The target is the ribonuclease P protein component from a Bdellovibrionales bacterium.

Target sequence: MSKVVTERFPKTARLLRTSDFSFRPFRRYETASFRIFYTTAGSGRLGLSISKRVLKNASARNRVRRLAREAFRKNRELFAGMDLNVVGRDRLREAWKHLSTKEVASELSDFIAKTR

Starting antibody Fv, with heavy (H:) and light (L:) chains each numbered sequentially: VH: EVQLVESGPALVKPTQTLTLTCSFSGFSLSTSGVGVSWIRQPPGKALEWLALILSLDGKDYITYSSSLKTRLTISKDTSKSQVVLTMTNMDPVDTATYYCARAIYDEELDSFYFDLWGRGTLVTVSS VL: QPVLTQPPSASGTPGQRVTISCSGSSSNIDDYGVSWYQQVPGTAPKLLIYGDDERASGVPDRFSGSKSATSASLAISGLQSEDEADYYCAAGNPYFELSAVFGGGTKLTVL

Folding the sequences together gives this model.
């Protein structure tokens, strides 16, 4: 199950942007690294977006994406029934080099604790 | 060459409905991430965003300034390359230069901005 | 609607560097792309900067933008007399509403 998240992150992960949420109410939650747009009436979809505006370097964006996917993969059952659009925050400009798997997992734990 | 030109009445009486037309060329409103927005500027004052119509992923999105949304309607006529703004119940405080502008949603930057502007049309609301 | 705050005026001498600030809040500028517009008196606004720091086509590289948290800045180096204009920041919310808010504007005088 840990790699199912990767297989459900097609290039169309951006489908969970404003246009994807036009038919559904959704809520916002902010962590140190991410702004999470979500619904609890979802089908388990995850969008993950780190824009060039936030991180211009592709390897930096890929590093953050990998950390987030791994943290989500390890906690997949906690997100059951949700649709999430996870957007990288501007704070990543300064923090991305020092961001760890432990820190991302902590941010996801906080999100789950506050939204379940 | 991309151009936008505003047209409409120069003078409107209080309570009347204002209708403004943005005629544009050099781009299509069917292009994803491209739209037209209306922005106004009272004499000597700041710019104020009013409304947007924008195509994204095969769907049209229409949005309005929250403070004015009950008075505003934006629509497009793709066959005429025009966007129309209607504003009801005009008041002297609505006196302003009204601009239409091309709006861009840049997917790579996840950014929304106005890259080309019309010259504006002054609308005076006077009893 | 939350407001973006700009100083009402700024000034500099030819050849100098001038910075114009744009301050907001977590609800209107934090994590949103900022754009900057130049308006020469009597003319329509012209896009200078989008996406915090990208220059529009034809804009000289002496114009630059930056952004942190709830503050953005436009810097003009090598100031020239033709830079005398009003400058507006704007924040565009690409989520949910596709909406925008403008700053109050800064009148730049070249001494």
């Amino acid at each position: 199950m840990s790699k199912v998240v990767t297989e459900r992150f097609p290039k169309t992960a951006r489908l969970l942007r404003t246009s994807d949420f036009s038919f559904r109410p959704f809520r916002r939650y902010e962590t140190a690294s991410f702004r999470i747009f979500y619904t609890t009436a979802g089908s388990g979809r995850l969008g993950l977006s780190i824009s060039k505006r936030v991180l211009k370097n592709a390897s930096a964006r890929n590093r953050v994406r990998r950390l987030a996917r791994e943290a989500f993969r390890k906690n997949r059952e906690l997100f059951a029934g949700m649709d999430l659009n996870v957007v990288g925050r501007d704070r990543l400009r300064e923090a991305w080099k020092h961001l760890s798997t432990k820190e991302v997992a902590s941010e996801l734990s906080d999100f789950i604790a506050k939204t379940r | 060459e991309v151009q936008l030109v505003e047209s409409g009445p120069a003078l409107v009486k209080p309570t009347q409905t204002l209708t403004l037309t943005c005629s544009f060329s050099g781009f299509s409103l069917s292009t994803s991430g491209v739209g037209v927005s209306w922005i106004r500027q009272p004499p000597g004052k700041a710019l104020e965003w009013l409304a947007l119509i924008l195509s994204l992923d095969g769907k049209d999105y229409i949005t309005y300034s929250s403070s004015l949304k009950t008075r505003l309607t934006i629509s497009k006529d793709t066959s005429k390359s025009q966007v129309v703004l209607t504003m009801t119940n005009m008041d002297p405080v609505d006196t302003a230069t009204y601009y239409c502008a091309r709006a861009i949603y840049d997917e790579e930057l996840d950014s929304f901005y106005f890259d080309l502007w019309g010259r504006g049309t002054l609308v005076t609301v006077s009893s | 609607q939350p407001v973006l705050t700009q100083p009402p005026s700024a000034s500099g001498t030819p050849g100098q560097r001038v910075t114009i600030s744009c301050s907001g809040s977590s609800s209107n500028i934090d994590d949103y792309g900022v754009s900057w517009y130049q308006q020469v008196p009597g003319t329509a606004p012209k896009l200078l900067i989008y996406g915090d720091d990208e220059r529009a086509s034809g804009v000289p590289d002496r114009f630059s933008g930056s952004k942190s948290a709830t503050s953005a800045s436009l810097a003009i180096s090598g100031l020239q007399s033709e830079d005398e204009a009003d400058y507006y920041c704007a924040a565009g919310n690409p989520y949910f509403e596709l909406s925008a808010v403008f700053g109050g504007g800064t009148k730049l005088t070249v001494l």

All structures and binding changes here come from a computational model assessing predicted interfaces, not from measurement.

## Variant 1: L:G51R

L:G51R ranks far lower than the starting design, our initial template. L:Gly51, in CDR-L2, only grazes target Arg53, and with arginine there the complex has no reliable pose. Presumably a long, positive side chain finds little room and an unwelcome charge beside the target's own arginine.

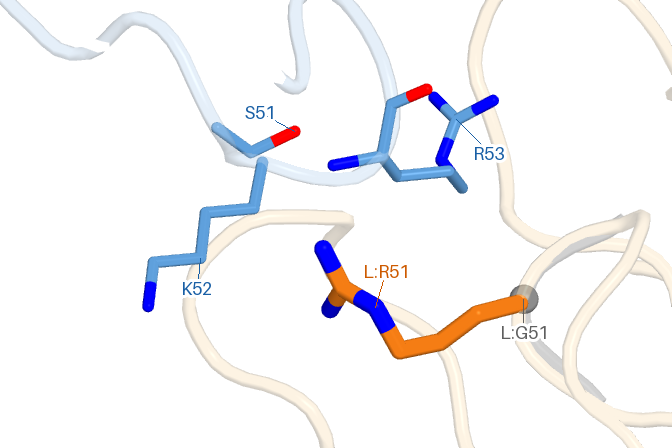
L:G51R overlaid on the template pose near target Ser51, Lys52 and Arg53, with the old residue gray, the new one orange and the target blue. Only one of the repeated predictions is pictured each time, with dashes for its possible hydrogen bonds; the text follows the consensus of the predictions, so the two can differ.

## Variant 2: H:K59L

The predicted effect of H:K59L is strongly negative. H:Lys59, in CDR-H2, makes only glancing contact with target Ser19, yet the leucine version cannot be docked with confidence. So slight a contact does not explain the loss.

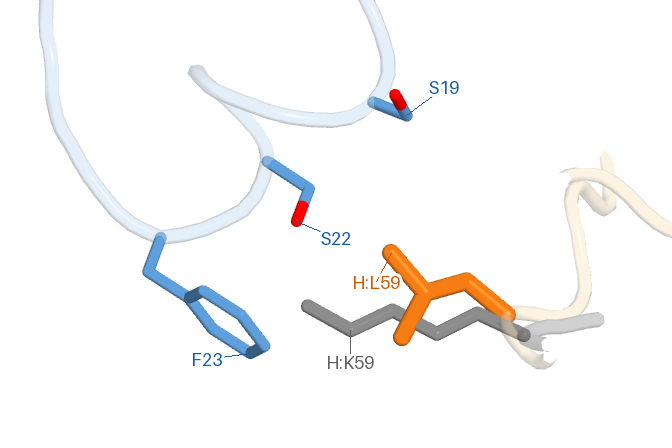
H:K59L overlaid on the template pose, beside target Ser19, Ser22 and Phe23.

## Variant 3: L:D31E

L:D31E is predicted to be very damaging. In CDR-L1, L:Asp31 packs against and forms salt bridges with target Arg35 and Arg89. It also hydrogen-bonds to the backbone of target Asp90 and, through its own backbone, to target Arg53. Glutamate keeps the charge, but no dependable pose emerges. One extra methylene may be enough to push the carboxylate out of register with its partners.

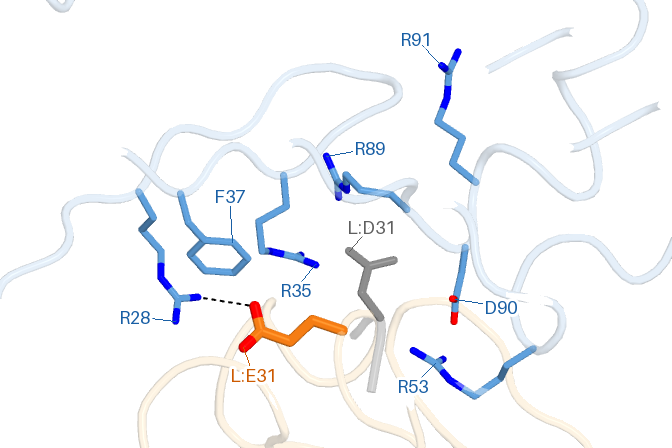
L:D31E among target Arg35, Arg53, Arg89 and Asp90.

## Variant 4: L:G33Y

With L:G33Y, the antibody is a much poorer predicted binder. L:Gly33, in CDR-L1, just brushes target Arg53, and the tyrosine variant has no trustworthy placement. As at L:Gly51, the lack of a side chain may be what leaves space for that arginine.

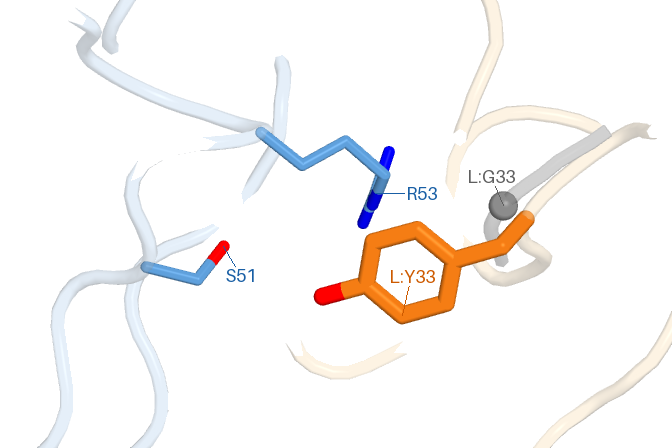
L:G33Y overlaid on the template pose, next to target Ser51 and Arg53.

## Variant 5: H:K59M

H:K59M ranks far below the template. Methionine is unbranched and closer to lysine in shape than leucine is, but the pose again becomes uncertain. Both replacements remove the charged amine, which may matter to the CDR-H2 loop itself, though the faint touch on target Ser19 offers no evidence for that.

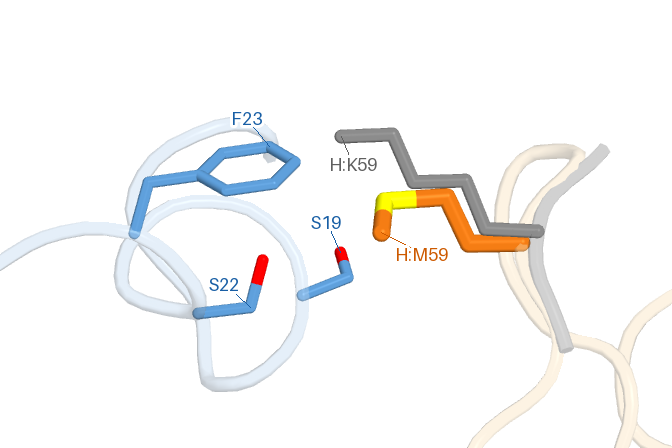
H:K59M overlaid on the template pose, near target Ser19, Ser22 and Phe23.

## Variant 6: H:L109Y

H:L109Y is predicted to be very harmful. H:Leu109, in CDR-H3, packs against target Lys52 and Arg53, whose long aliphatic stems can suit a compact hydrophobic partner. Tyrosine leaves the model without a convincing complex, perhaps because its rigid ring is too long for that space.

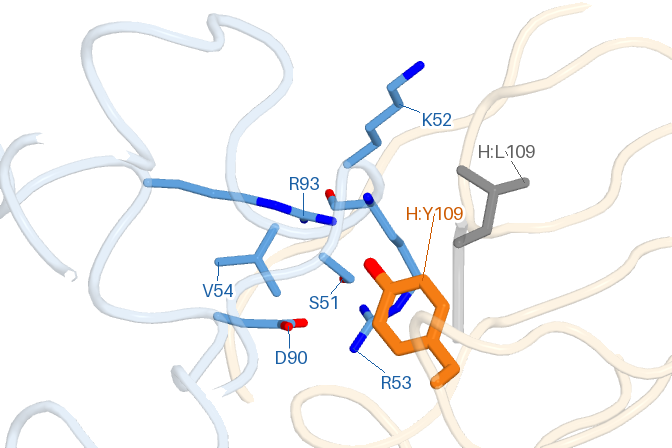
H:L109Y overlaid on the template pose, with target Lys52, Arg53, Asp90 and Arg93.

## Variant 7: L:E54R

For L:E54R, the predicted effect is sharply negative. L:Glu54, in CDR-L2, shares target Lys56 as a salt-bridge partner with L:Asp53. No reliable pose survives the charge reversal, which probably turns an attraction into a repulsion.

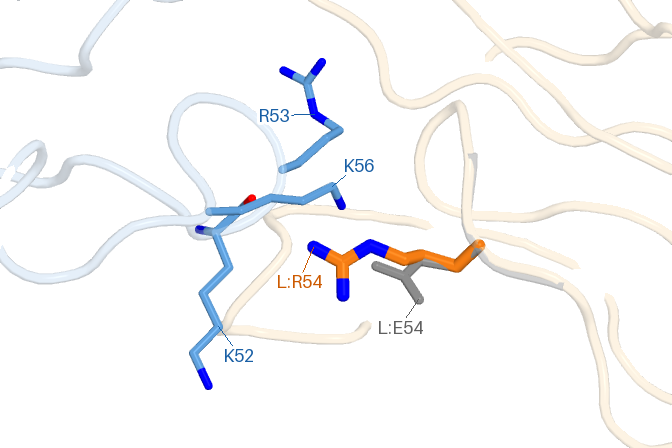
L:E54R overlaid on the template pose, near target Lys52, Arg53 and Lys56.

## Variant 8: H:Y105M

H:Y105M gives a far poorer predicted binder. H:Tyr105 has no persistent contact with the target, so the contacts cannot say why methionine leaves the docking unresolved. The ring might support the shape of CDR-H3, where it sits.

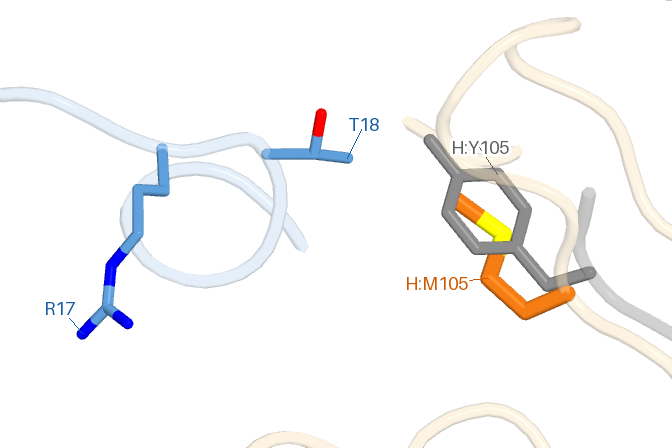
H:Y105M with target Arg17 and Thr18.

## Variant 9: H:S111I

H:S111I also ranks much lower. H:Ser111 is another CDR-H3 residue without a lasting target contact, and the isoleucine variant cannot be placed confidently. Any explanation is indirect: a bulky, β-branched side chain could distort the loop that presents H:Glu108 and H:Leu109.

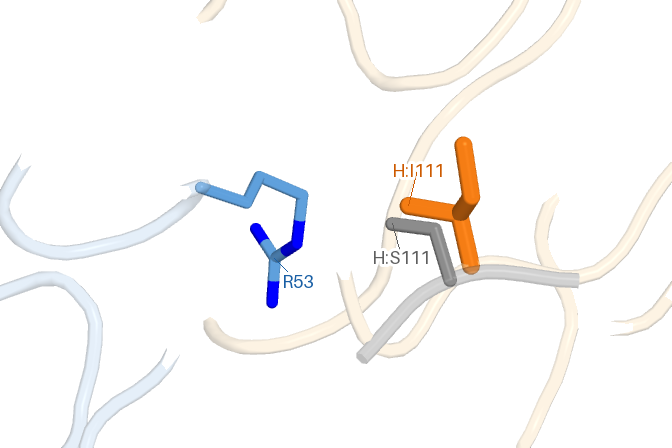
H:S111I with target Arg53.

## Variant 10: L:D52E

L:D52E is predicted to be severely damaging. L:Asp52, in CDR-L2, packs on target Arg53 and forms salt bridges with it and with target Arg93, while lying close to the like-charged target Asp90. Glutamate yields no credible pose. As at L:Asp31, an acid held between two arginines seems to need the right length as well as the right charge.

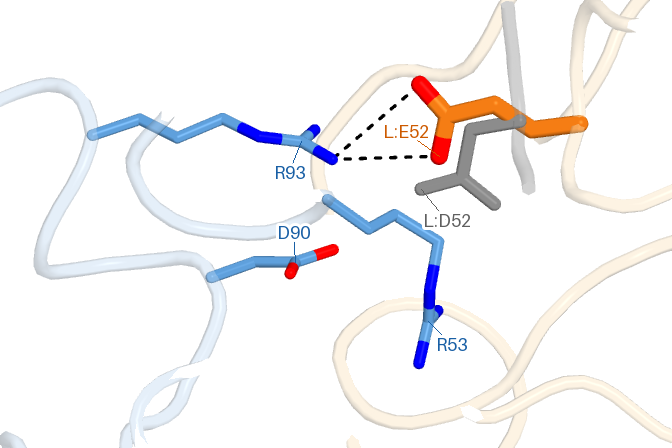
L:D52E among target Arg53, Asp90 and Arg93.

## Variant 11: L:S99P

L:S99P ranks higher and becomes the template. Neither serine nor proline at this CDR-L3 position touches the target consistently, but the pose shifts. The backbones of L:Asp31 and L:Tyr32 gain hydrogen bonds to target Asp90 and Arg53, respectively. Against that, L:Phe96 loses its packing on target Phe26, and L:Asp30 comes near the like charge of target Asp90. Proline restricts the backbone, so it may help by stiffening CDR-L3 and changing how the light chain sits.

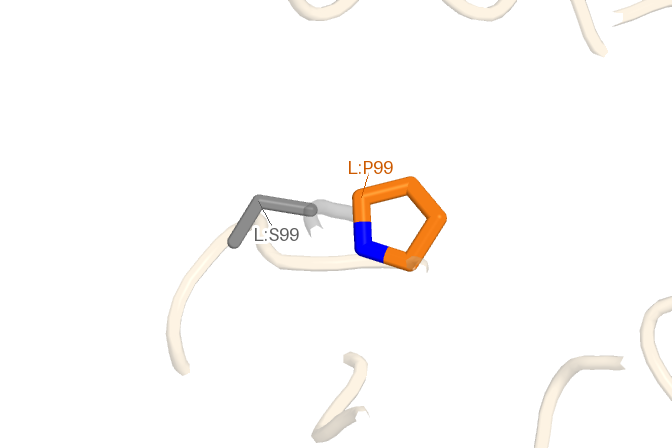
L:S99P, with no target residue close enough to be drawn.

## Variant 12: L:D31K

On the new template, L:D31K is predicted to be highly harmful. L:Asp31 still bridges target Arg35 and Arg89, although the acidic target Glu30 and Asp90 are close by. Lysine could in principle pair with those acids, but it gives no secure pose. Taken with the glutamate result, this suggests that the site depends on a short carboxylate fitted to the two arginines.

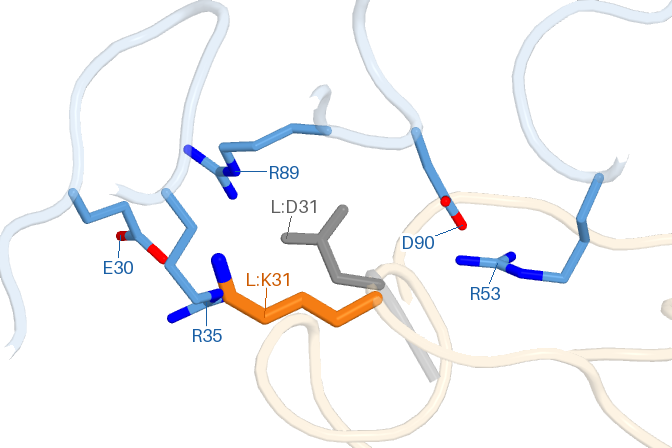
L:D31K overlaid on the template pose, among target Glu30, Arg35, Arg89 and Asp90.

## Variant 13: L:Y32R

L:Y32R is predicted to be advantageous, and it joins L:S99P in the template. The backbone hydrogen bond from CDR-L1's L:Tyr32 to target Arg53 disappears, and the new arginine lies near the like-charged target Arg35, so the local contacts do not explain the gain.

The pose shifts again, however. H:Tyr61 now packs on target Arg24, the backbone of framework L:Lys67 hydrogen-bonds to target Arg93, and L:Tyr95 hydrogen-bonds to the backbone of target Thr18. Meanwhile L:Tyr95 gives up its packing on target Phe37 and Val87, and L:Phe96 leaves target Arg28. The benefit may come from this reseating as a whole.

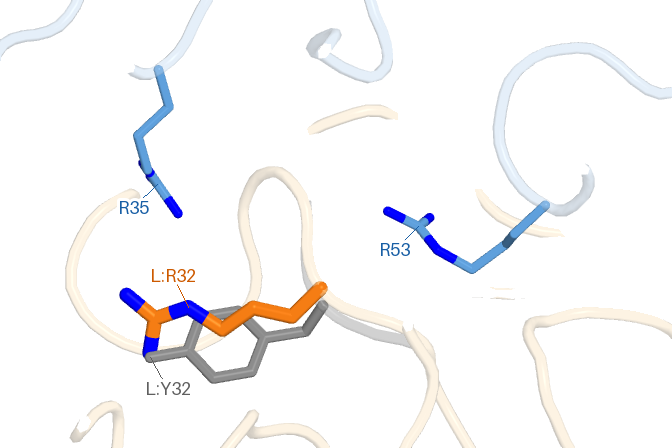
L:Y32R with target Arg35 and Arg53.

## Variant 14: L:E54W

L:E54W is a poorer predicted binder than the template. Tryptophan packs against target Lys56, where glutamate formed a salt bridge. Elsewhere, H:Tyr61 moves from target Arg24 to Phe23, while L:Tyr95 regains target Phe37 but loses its hydrogen bond to the Thr18 backbone. An aromatic ring can lie along a lysine, but here that seems an inadequate substitute for the ion pair. Both replacements of L:Glu54 point to a preference for negative charge.

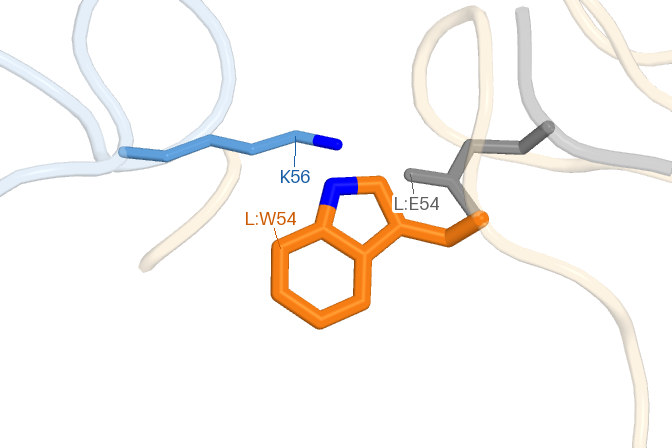
L:E54W against target Lys56.

## Variant 15: H:E108V

The predicted effect of H:E108V is strongly negative. H:Glu108, in CDR-H3, holds target Lys52 through a salt bridge, packing and a backbone-to-backbone hydrogen bond. With valine the antibody adopts a different pose, in which this residue packs on target Phe37 and Asn85. That suggests the glutamate helps determine where the antibody docks.

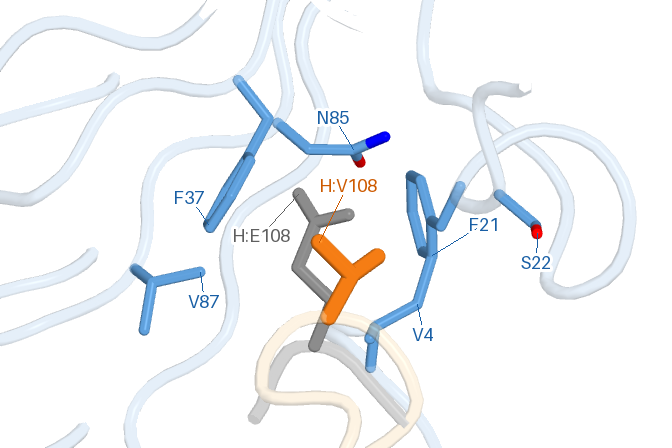
H:E108V with the earlier binder overlaid on the new pose, near target Phe37, Asn85 and Val87.

## Variant 16: H:E108A

H:E108A ranks far lower than the template. Alanine could in principle keep the backbone hydrogen bond to target Lys52, yet no well-defined pose is found. Since small alanine and branched valine both fare badly, the likely common cause is loss of the long, acidic side chain.

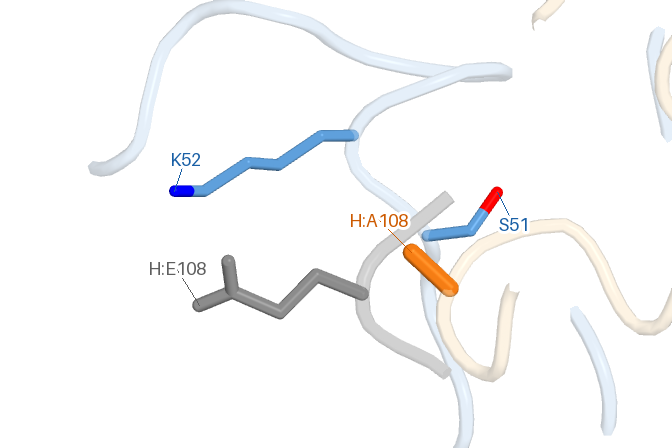
H:E108A overlaid on the template pose, beside target Ser51 and Lys52.

## What this target wants

The best design is variant 13, which carries L:Y32R/S99P. It ranks far higher than the start, and its predicted interface is moderately confident.

Final sequence: VH: EVQLVESGPALVKPTQTLTLTCSFSGFSLSTSGVGVSWIRQPPGKALEWLALILSLDGKDYITYSSSLKTRLTISKDTSKSQVVLTMTNMDPVDTATYYCARAIYDEELDSFYFDLWGRGTLVTVSS VL: QPVLTQPPSASGTPGQRVTISCSGSSSNIDDRGVSWYQQVPGTAPKLLIYGDDERASGVPDRFSGSKSATSASLAISGLQSEDEADYYCAAGNPYFELPAVFGGGTKLTVL

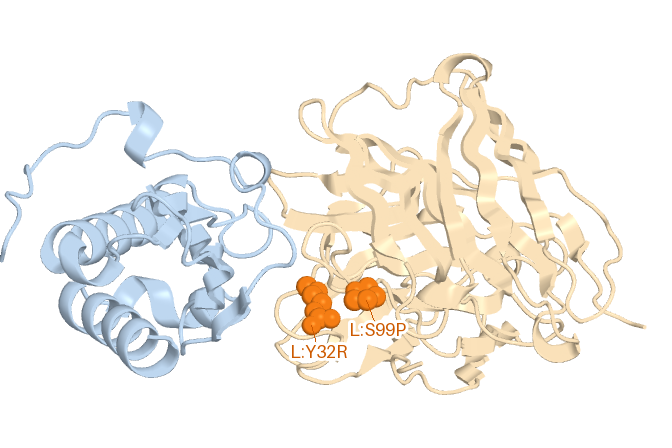
The whole final complex, with the target pale blue, the binder pale orange and the side chains changed from the start as orange spheres.

The predictions favor acidic side chains matched closely to the target's basic surface. They call for aspartate at L:31, against target Arg35 and Arg89, and at L:52, against target Arg53 and Arg93. Glutamate is favored at H:108 for target Lys52, and at L:54 for target Lys56. Around target Arg53, they prefer the compact H:Leu109 and glycines at L:33 and L:51.

Other modelled contacts were never edited, so their importance is untested. H:Asp57 pairs with target Arg17, L:Glu97 with Arg24, and L:Lys67 with Asp90. L:Tyr95 and L:Phe96 pack on target Thr18, and L:Phe96 also lies against target Phe26 and Phe37.

Both predicted gains, proline at L:99 and then arginine at L:32, come with a shift in pose and no new attractive contact from the edited residue. The predictions argue against lengthening the two key aspartates, removing or reversing the salt-bridging charges, and adding bulk near target Arg53. Nor is a residue safe to change merely because it makes little contact: H:Lys59, H:Tyr105 and H:Ser111 are each favored over the hydrophobic replacements tried.